Engineer: The target is the bacterial toxin HicA: MDYSPKRLMKVLEENGWELDRIKSSHHIFKHSETGRTVPIPVHGNRDLGKGLFYKILKQTGINREDL

The starting nanobody, numbered sequentially rather than by an antibody scheme, is: QVQLVESGGGLVQAGGSLRLSCAASGRTSSIKLIGWFRQAQGKEREFVATIFIVLEATYYTNSVKGRFTISRDDATNTVYLQMNSLKPEDTAIYYCAARRGYGTTPSTDADAYDYWGQGTQVTVSS

Predicted starting complex, target first:
């Protein structure tokens, strides 16, 4: 299973989120319509792991069953 | 599959209030956007209000701002539209609509929504 930041960021973009800024090791995504933000930790190509990946989906309102 | 059932419509005098309910049933955990649209006789369906469930944001068309409030009860999977200071021009069939996820289509666009209720009539007499 691909739990990479690259995949997560693509999923976010498909759901109305866009990269807002980079702060330290975090890519801050902003939901364009609502203005809400979510930080994504990015350390090279390191996998986020299943737990963190799904936690971020939950926080951003993205249905994991739709992936 | 998701079913939406509107209720709470009726006849009310101008200046009065009504509270519409949209009860969602079925596989509702995927629903992230619920909104209200209305259609007056002889007119096109228009956006009224919407709520983003997880993000907890709300939006209203300009003609109802300050008079209508959209809210959600998590325990009952029900979204409400509190309509105060009603005017004859608010007379319409009110439809509840729901979307899986957020997507990129604006929440004010009827095309953003996957499921629709059958509608409830609101009639505001002068």
């Amino acid at each position: 299973m691909d739990y990479s930041p690259k995949r997560l960021m693509k999923v976010l973009e498909e759901n109305g989120w866009e990269l807002d800024r980079i702060k330290s090791s975090h890519h801050i995504f902003k939901h364009s319509e609502t203005g809400r933000t979510v930080p994504i930790p990015v350390h090279g190509n390191r996998d986020l792991g299943k737990g963190l990946f799904y936690k971020i989906l939950k926080q951003t309102g993205i249905n994991r069953e739709d992936l | 599959q998701v079913q939406l059932v509107e209720s709470g419509g009726g006849l009310v005098q101008a200046g009065g209030s009504l509270r519409l309910s949209c009860a969602a049933s079925g596989r509702t955990s995927s629903i992230k956007l619920i909104g209200w649209f209305r259609q007056a006789q002889g007119k096109e369906r228009e956006f009224v209000a919407t709520i983003f469930i997880v993000l907890e944001a709300t939006y209203y068309t300009n003609s109802v701002k300050g008079r209508f409030t959209i809210s959600r009860d998590d325990a009952t999977n029900t979204v409400y539209l509190q309509m105060n200071s009603l005017k004859p021009e608010d007379t319409a069939i009110y439809y509840c609509a729901a979307r899986r996820g957020y997507g990129t289509t604006p929440s004010t666009d009827a095309d953003a929504y996957d499921y629709w209720g059958q509608g409830t009539q609101v009639t505001v007499s002068s």

Where does it sit?

Analyst: All structures and binding effects here are computed, not measured. Its CDR2 covers the target's strand residues Trp17, His31 and Arg36 and loop residues Glu33 and Thr34. CDR1 and CDR3 reach the target's loop from Gly61 to Asp66, and CDR3 also borders the helix ending at Asn15. Swapped residues are always the binder's, and the partners they touch are the target's.

Engineer: Take Ala57 to His in CDR2, with Arg100 to His and Gly103 to Leu in CDR3. Ala57 rests on Thr34, Arg100 salt-bridges Asp66, and Gly103 hydrogen-bonds to Gly16, backbone to backbone.

Analyst: The variant is computed to be strongly unfavorable, with no reliable placement. Losing the salt bridge or crowding either small position could be responsible.

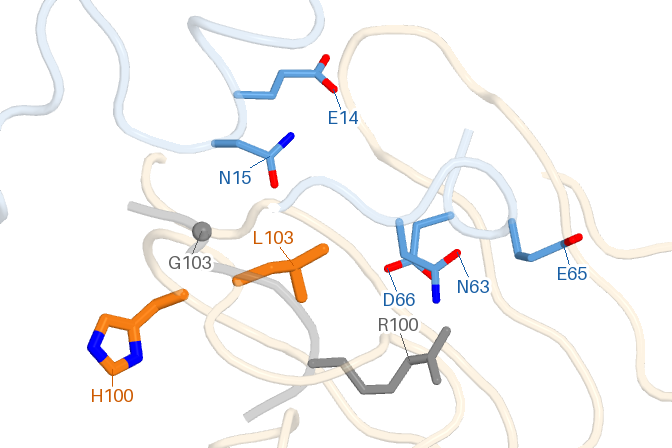
Gly103 to Leu and Arg100 to His near the target's Asn15 and Asp66, with old side chains gray, new ones orange and target residues blue. Each close-up shows one of several predicted models, with close polar atoms joined by dashes; only those that persist from model to model count as bonds in the text.

Engineer: What about Leu55 to Glu, Arg100 to Tyr and Thr104 to Arg? Leu55 lies against Trp17, His31, Thr34 and Arg36, while Thr104 skims Glu13, Glu14 and Gly16.

Analyst: These are expected to reduce affinity sharply, and the pose is uncertain. Burying a charge at 55 is plausibly costly, but no swap is isolated.

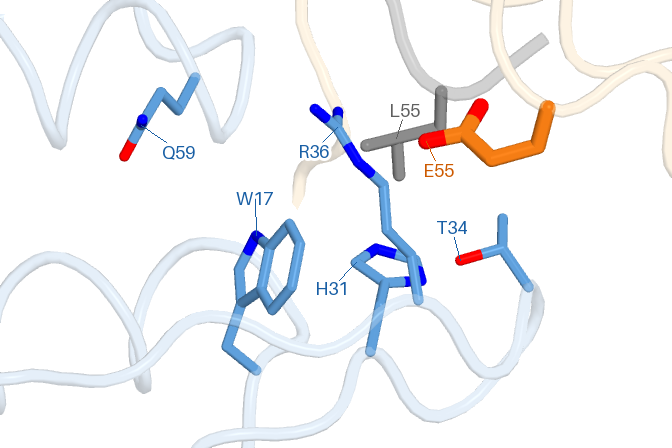
Leu55 to Glu among the target's Trp17, His31, Thr34 and Arg36.

Engineer: And Ser30 to Asn in CDR1, where the backbone hydrogen-bonds to Asn63?

Analyst: The prediction is essentially unchanged, so the starting design remains the incumbent. Asn30 keeps that bond, leans on Asn63 and hydrogen-bonds to Glu65, apparently for little gain.

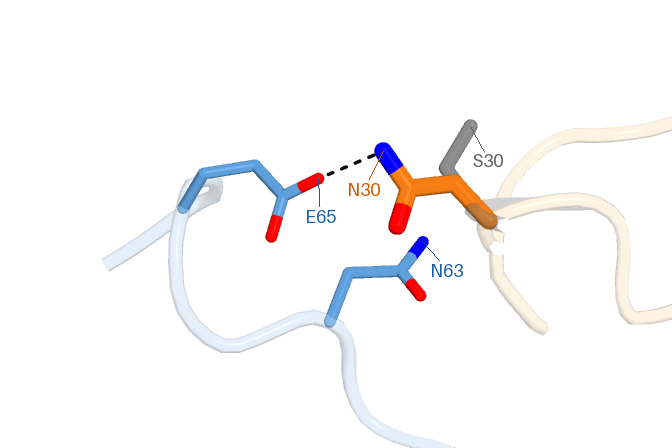
Ser30 to Asn beside the target's Asn63 and Glu65.

Engineer: Suppose Ser30 to Asn comes with Tyr59 to Phe and Tyr102 to Asn. Tyr59 touches Glu33 and Thr34 and hydrogen-bonds to Glu33's backbone; Tyr102 sits on Gly61.

Analyst: That is predicted to stabilize the complex, and all three enter the incumbent. Phe59 retains Thr34, while Asn102 meets Asn15 and bonds to Asp66's backbone. The binder's Leu55 also gains Thr60. A smaller polar residue at 102 may allow closer seating, though the credit cannot be divided.

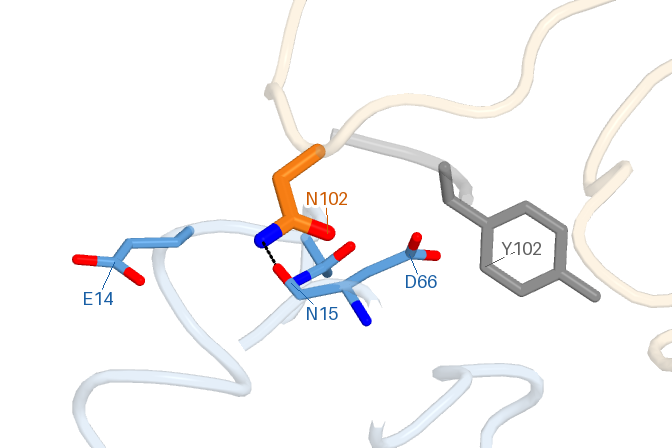
Tyr102 to Asn near the target's Glu14, Asn15 and Asp66, with the old binder overlaid on the new pose.

Engineer: How does Glu56 to Asp fare? Glu56 only grazes Arg36.

Analyst: It is computed to be unfavorable. Asp56's backbone bonds to Arg36, but the binder loses its Arg27 salt bridge to Glu65 and its Lys32 bond to Asn15, perhaps through a shift in pose.

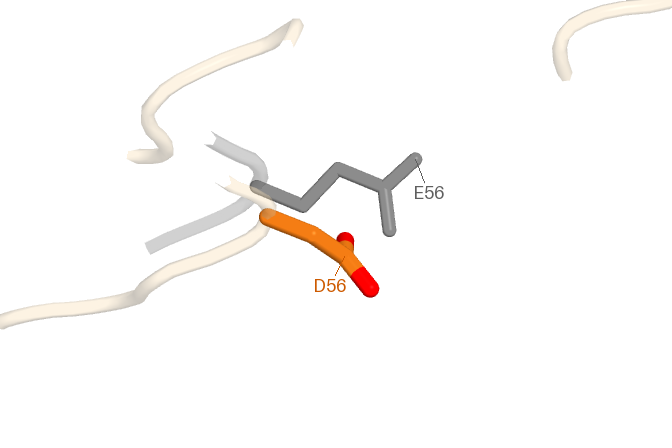
Glu56 to Asp, with no target residue close enough to draw.

Engineer: Consider Thr108 to Glu in CDR3, which has marginal contact with Glu33.

Analyst: This swap is expected to enhance affinity and joins the incumbent. Glu108 still hardly reaches Glu33, and the binder's Lys32 trades Asn15 for Gly61. The contacts don't explain the gain, especially with like charges nearby.

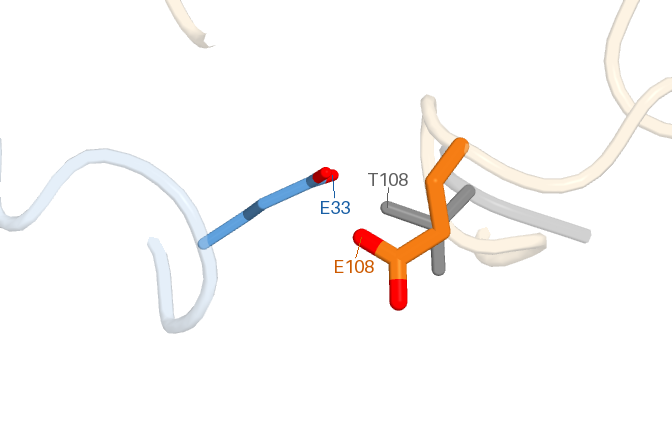
Thr108 to Glu near the target's Glu33.

Engineer: What of Gly103 to Ser? Its backbone now hydrogen-bonds to Asn15.

Analyst: The complex is predicted to be greatly destabilized. Ser103 loses that bond and only brushes Glu14 and Asn15. The loop probably needs glycine's flexibility or lack of bulk here.

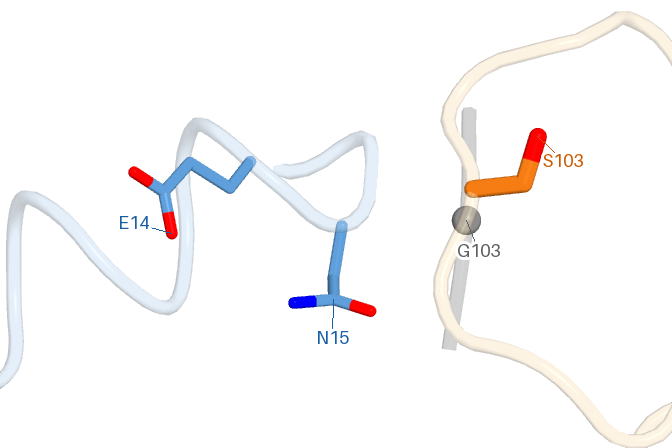
Gly103 to Ser beside the target's Glu14 and Asn15.

Engineer: Take Glu56 to Ser, Phe59 to Trp and Asn102 to Tyr. Glu56 grazes Arg36 and Phe59 touches Thr34, while Asn102 contacts Asn15, Ile62 and Asn63's backbone.

Analyst: Together they are computed to be highly unfavorable, leaving no trustworthy pose. Either larger ring might crowd the interface.

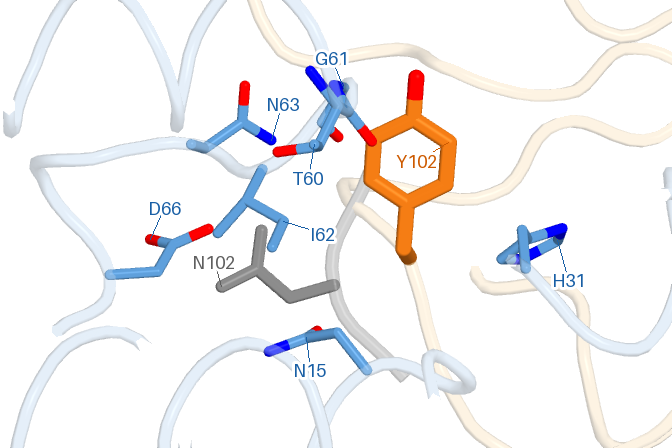
Asn102 to Tyr near the target's Asn15, Ile62 and Asn63, with the variant overlaid on the earlier pose.

Engineer: And Leu55 to Val alone? Leu55 nestles among Trp17, His31, Thr34, Arg36 and Thr60, its backbone bonded to Arg36.

Analyst: Expected affinity is reduced drastically, and the binder has no dependable position. Valine is hydrophobic too, but shorter and branched nearer the backbone, so it probably cannot fill this pocket.

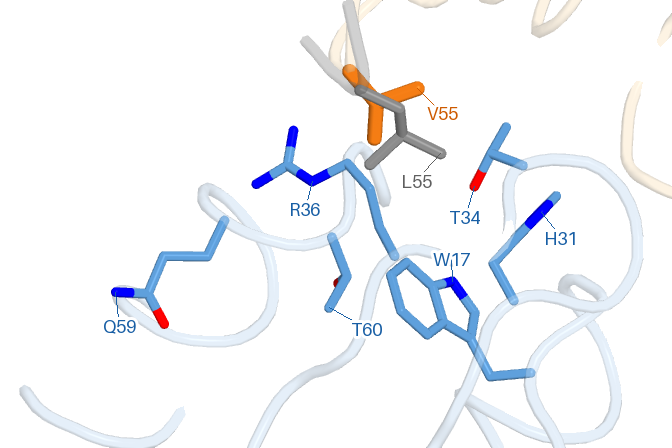
Leu55 to Val among the target's Trp17, His31, Thr34, Arg36 and Thr60.

Engineer: How about Lys32 to Thr, Gly101 to Thr and Gly103 to Leu? Lys32 rests on Gly61, Gly101 skirts Asn15 and Gly61 through Asn63, and Gly103 bonds to Asn15.

Analyst: The set is predicted to destabilize the complex severely. The new residues make only faint contact, and the binder's Asn102 loses its bond to Asn63. Replacing Gly103 may suffice, given the serine result.

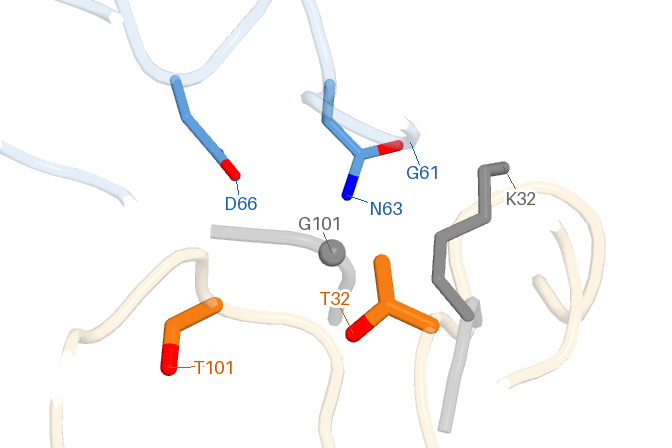
Lys32 to Thr and Gly101 to Thr near the target's Gly61, Asn63 and Asp66.

Engineer: What happens with Thr104 to Lys? Thr104 now lies against Asn15.

Analyst: It is computed to be favorable, and the incumbent takes it. Lys104 spans Glu14 and Asn15, although the binder's Arg100 loses a salt bridge to Glu65. A long, positive side chain likely suits this acidic helix end, even without a salt bridge of its own.

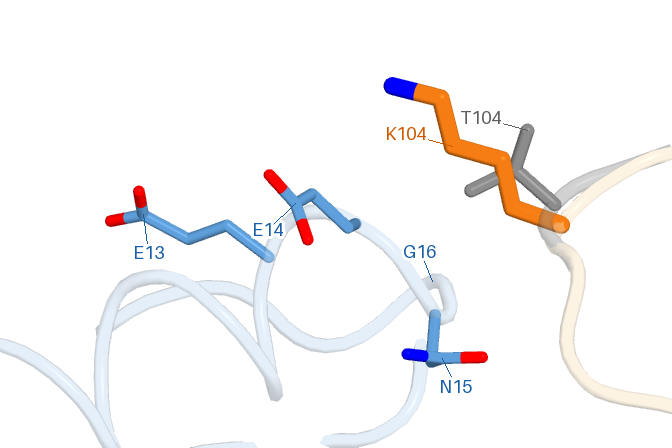
Thr104 to Lys beside the target's Glu13, Glu14 and Asn15.

Engineer: And Gly101 to Arg, at the fringe of Asn63 and Asp66?

Analyst: Expected affinity stays about level, and Gly101 is kept. Arg101 scarcely meets Asp66, while the binder's Arg100 switches from Asp66 to Glu65, among other exchanges that may cancel out.

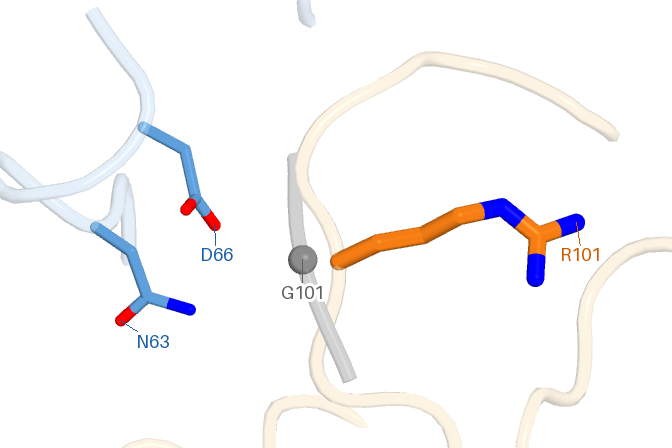
Gly101 to Arg near the target's Asn63 and Asp66.

Engineer: Consider Phe52 to Trp, Leu55 to Val and Arg100 to Trp. Phe52 covers His31, Glu33 and Thr34, Leu55 fills its pocket, and Arg100 bonds to Asn63 and Asp66.

Analyst: Heavy destabilization is predicted, with no credible pose. Val55 alone did as much, so this says little about either tryptophan.

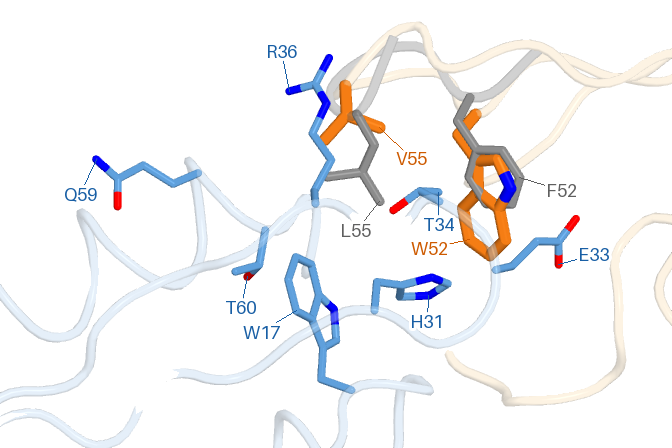
Leu55 to Val and Phe52 to Trp near the target's Trp17, His31, Glu33 and Thr34.

Engineer: What about Asn30 to Met, Asn102 to Gly and Gly103 to Asn? Both asparagines bond to Asn63, and Asn102 and Gly103 contact Asn15.

Analyst: This variant is computed to be unfavorable. Met30 keeps the backbone bond and adds contact with Glu65, but 102 and 103 lose their hydrogen bonds, so the cost probably lies in CDR3.

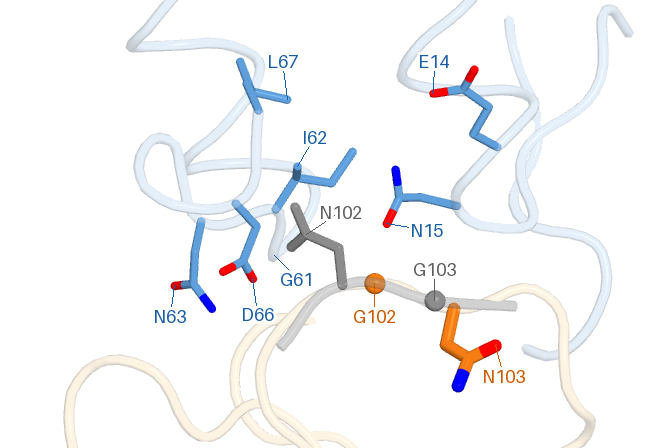
Asn102 to Gly and Gly103 to Asn near the target's Asn15, Gly61 and Asn63.

Engineer: And Lys32 to Asn? Lys32 touches Gly61 and hydrogen-bonds to Asn63.

Analyst: Predicted stability hardly moves, and the incumbent stands. Asn32 stays on Gly61 and bonds to its backbone instead, suggesting the charge is dispensable.

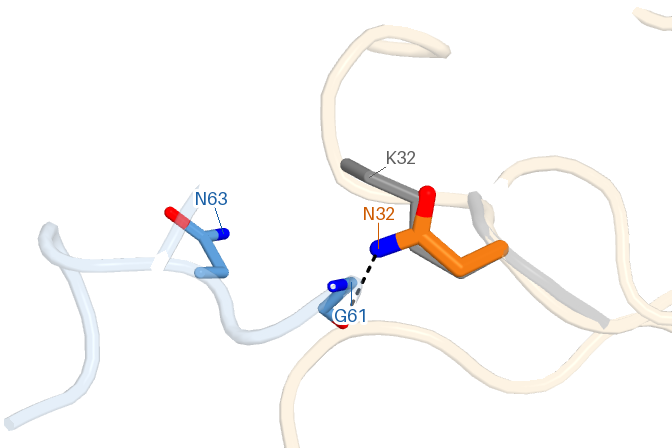
Lys32 to Asn beside the target's Gly61 and Asn63.

Engineer: Take Asn102 to Phe. Asn102 sits against Asn15 and Asn63, bonding to the latter's backbone.

Analyst: A large reduction in affinity is expected. Phe102 lies on His31 and Gly61 instead, and the binder's Leu55, Arg100 and Lys104 lose contacts. The ring cannot replace the hydrogen bond and seems to displace its neighbors.

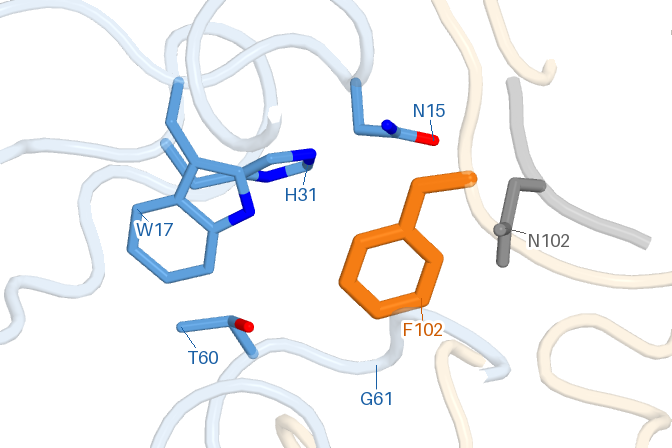
Asn102 to Phe near the target's Asn15, His31 and Gly61, with the old binder overlaid on the new pose.

Engineer: How does Phe59 to Tyr fare? Phe59 rests against Glu33 and Thr34.

Analyst: It is computed to be strongly unfavorable. Tyr59 loses Thr34 and only skims Glu33. The hydroxyl may not fit the current pose, although it formed a hydrogen bond in the starting design.

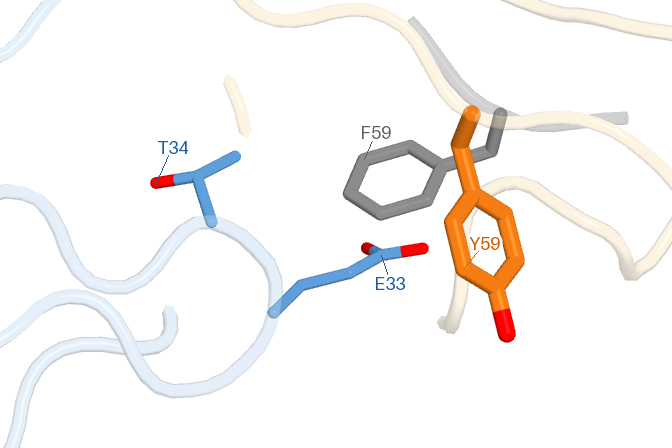
Phe59 to Tyr near the target's Glu33 and Thr34.

Engineer: Which design is best overall?

Analyst: The one carrying Asn30, Phe59, Asn102, Lys104 and Glu108, predicted to bind far better than the start, with a confidently modelled interface: QVQLVESGGGLVQAGGSLRLSCAASGRTSNIKLIGWFRQAQGKEREFVATIFIVLEATFYTNSVKGRFTISRDDATNTVYLQMNSLKPEDTAIYYCAARRGNGKTPSEDADAYDYWGQGTQVTVSS

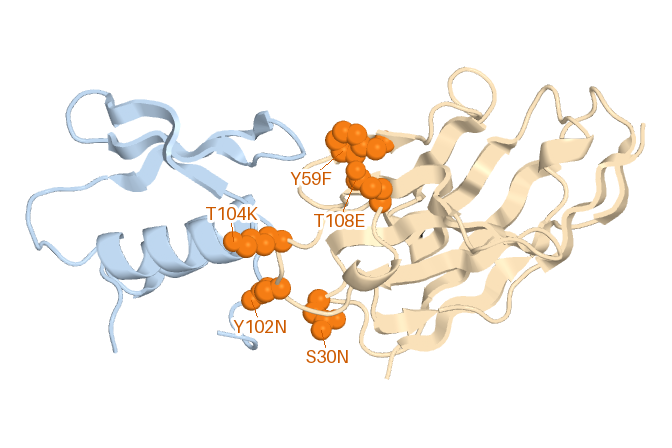
The final complex, with the target pale blue, the binder pale orange and side chains that differ from the start as orange spheres.

Engineer: What does this target want from a binder?

Analyst: In CDR2, the predictions favor leucine at 55, in the target's pocket around Trp17 and His31, and phenylalanine at 59 against Thr34. In CDR3, they favor the small, polar Asn102 between the target's Asn15 and Asn63, glycine at 103, and lysine at 104 by the acidic helix end. Glu56 and Glu108 are preferred for less clear reasons. The binder's Phe52 and Arg100 look worth keeping, though neither is swapped alone, while 30, 32 and 101 tolerate some change. The predictions argue against shortening the side chain at 55 or 56, a hydroxyl on the ring at 59, an aromatic at 102 and adding a side chain at 103.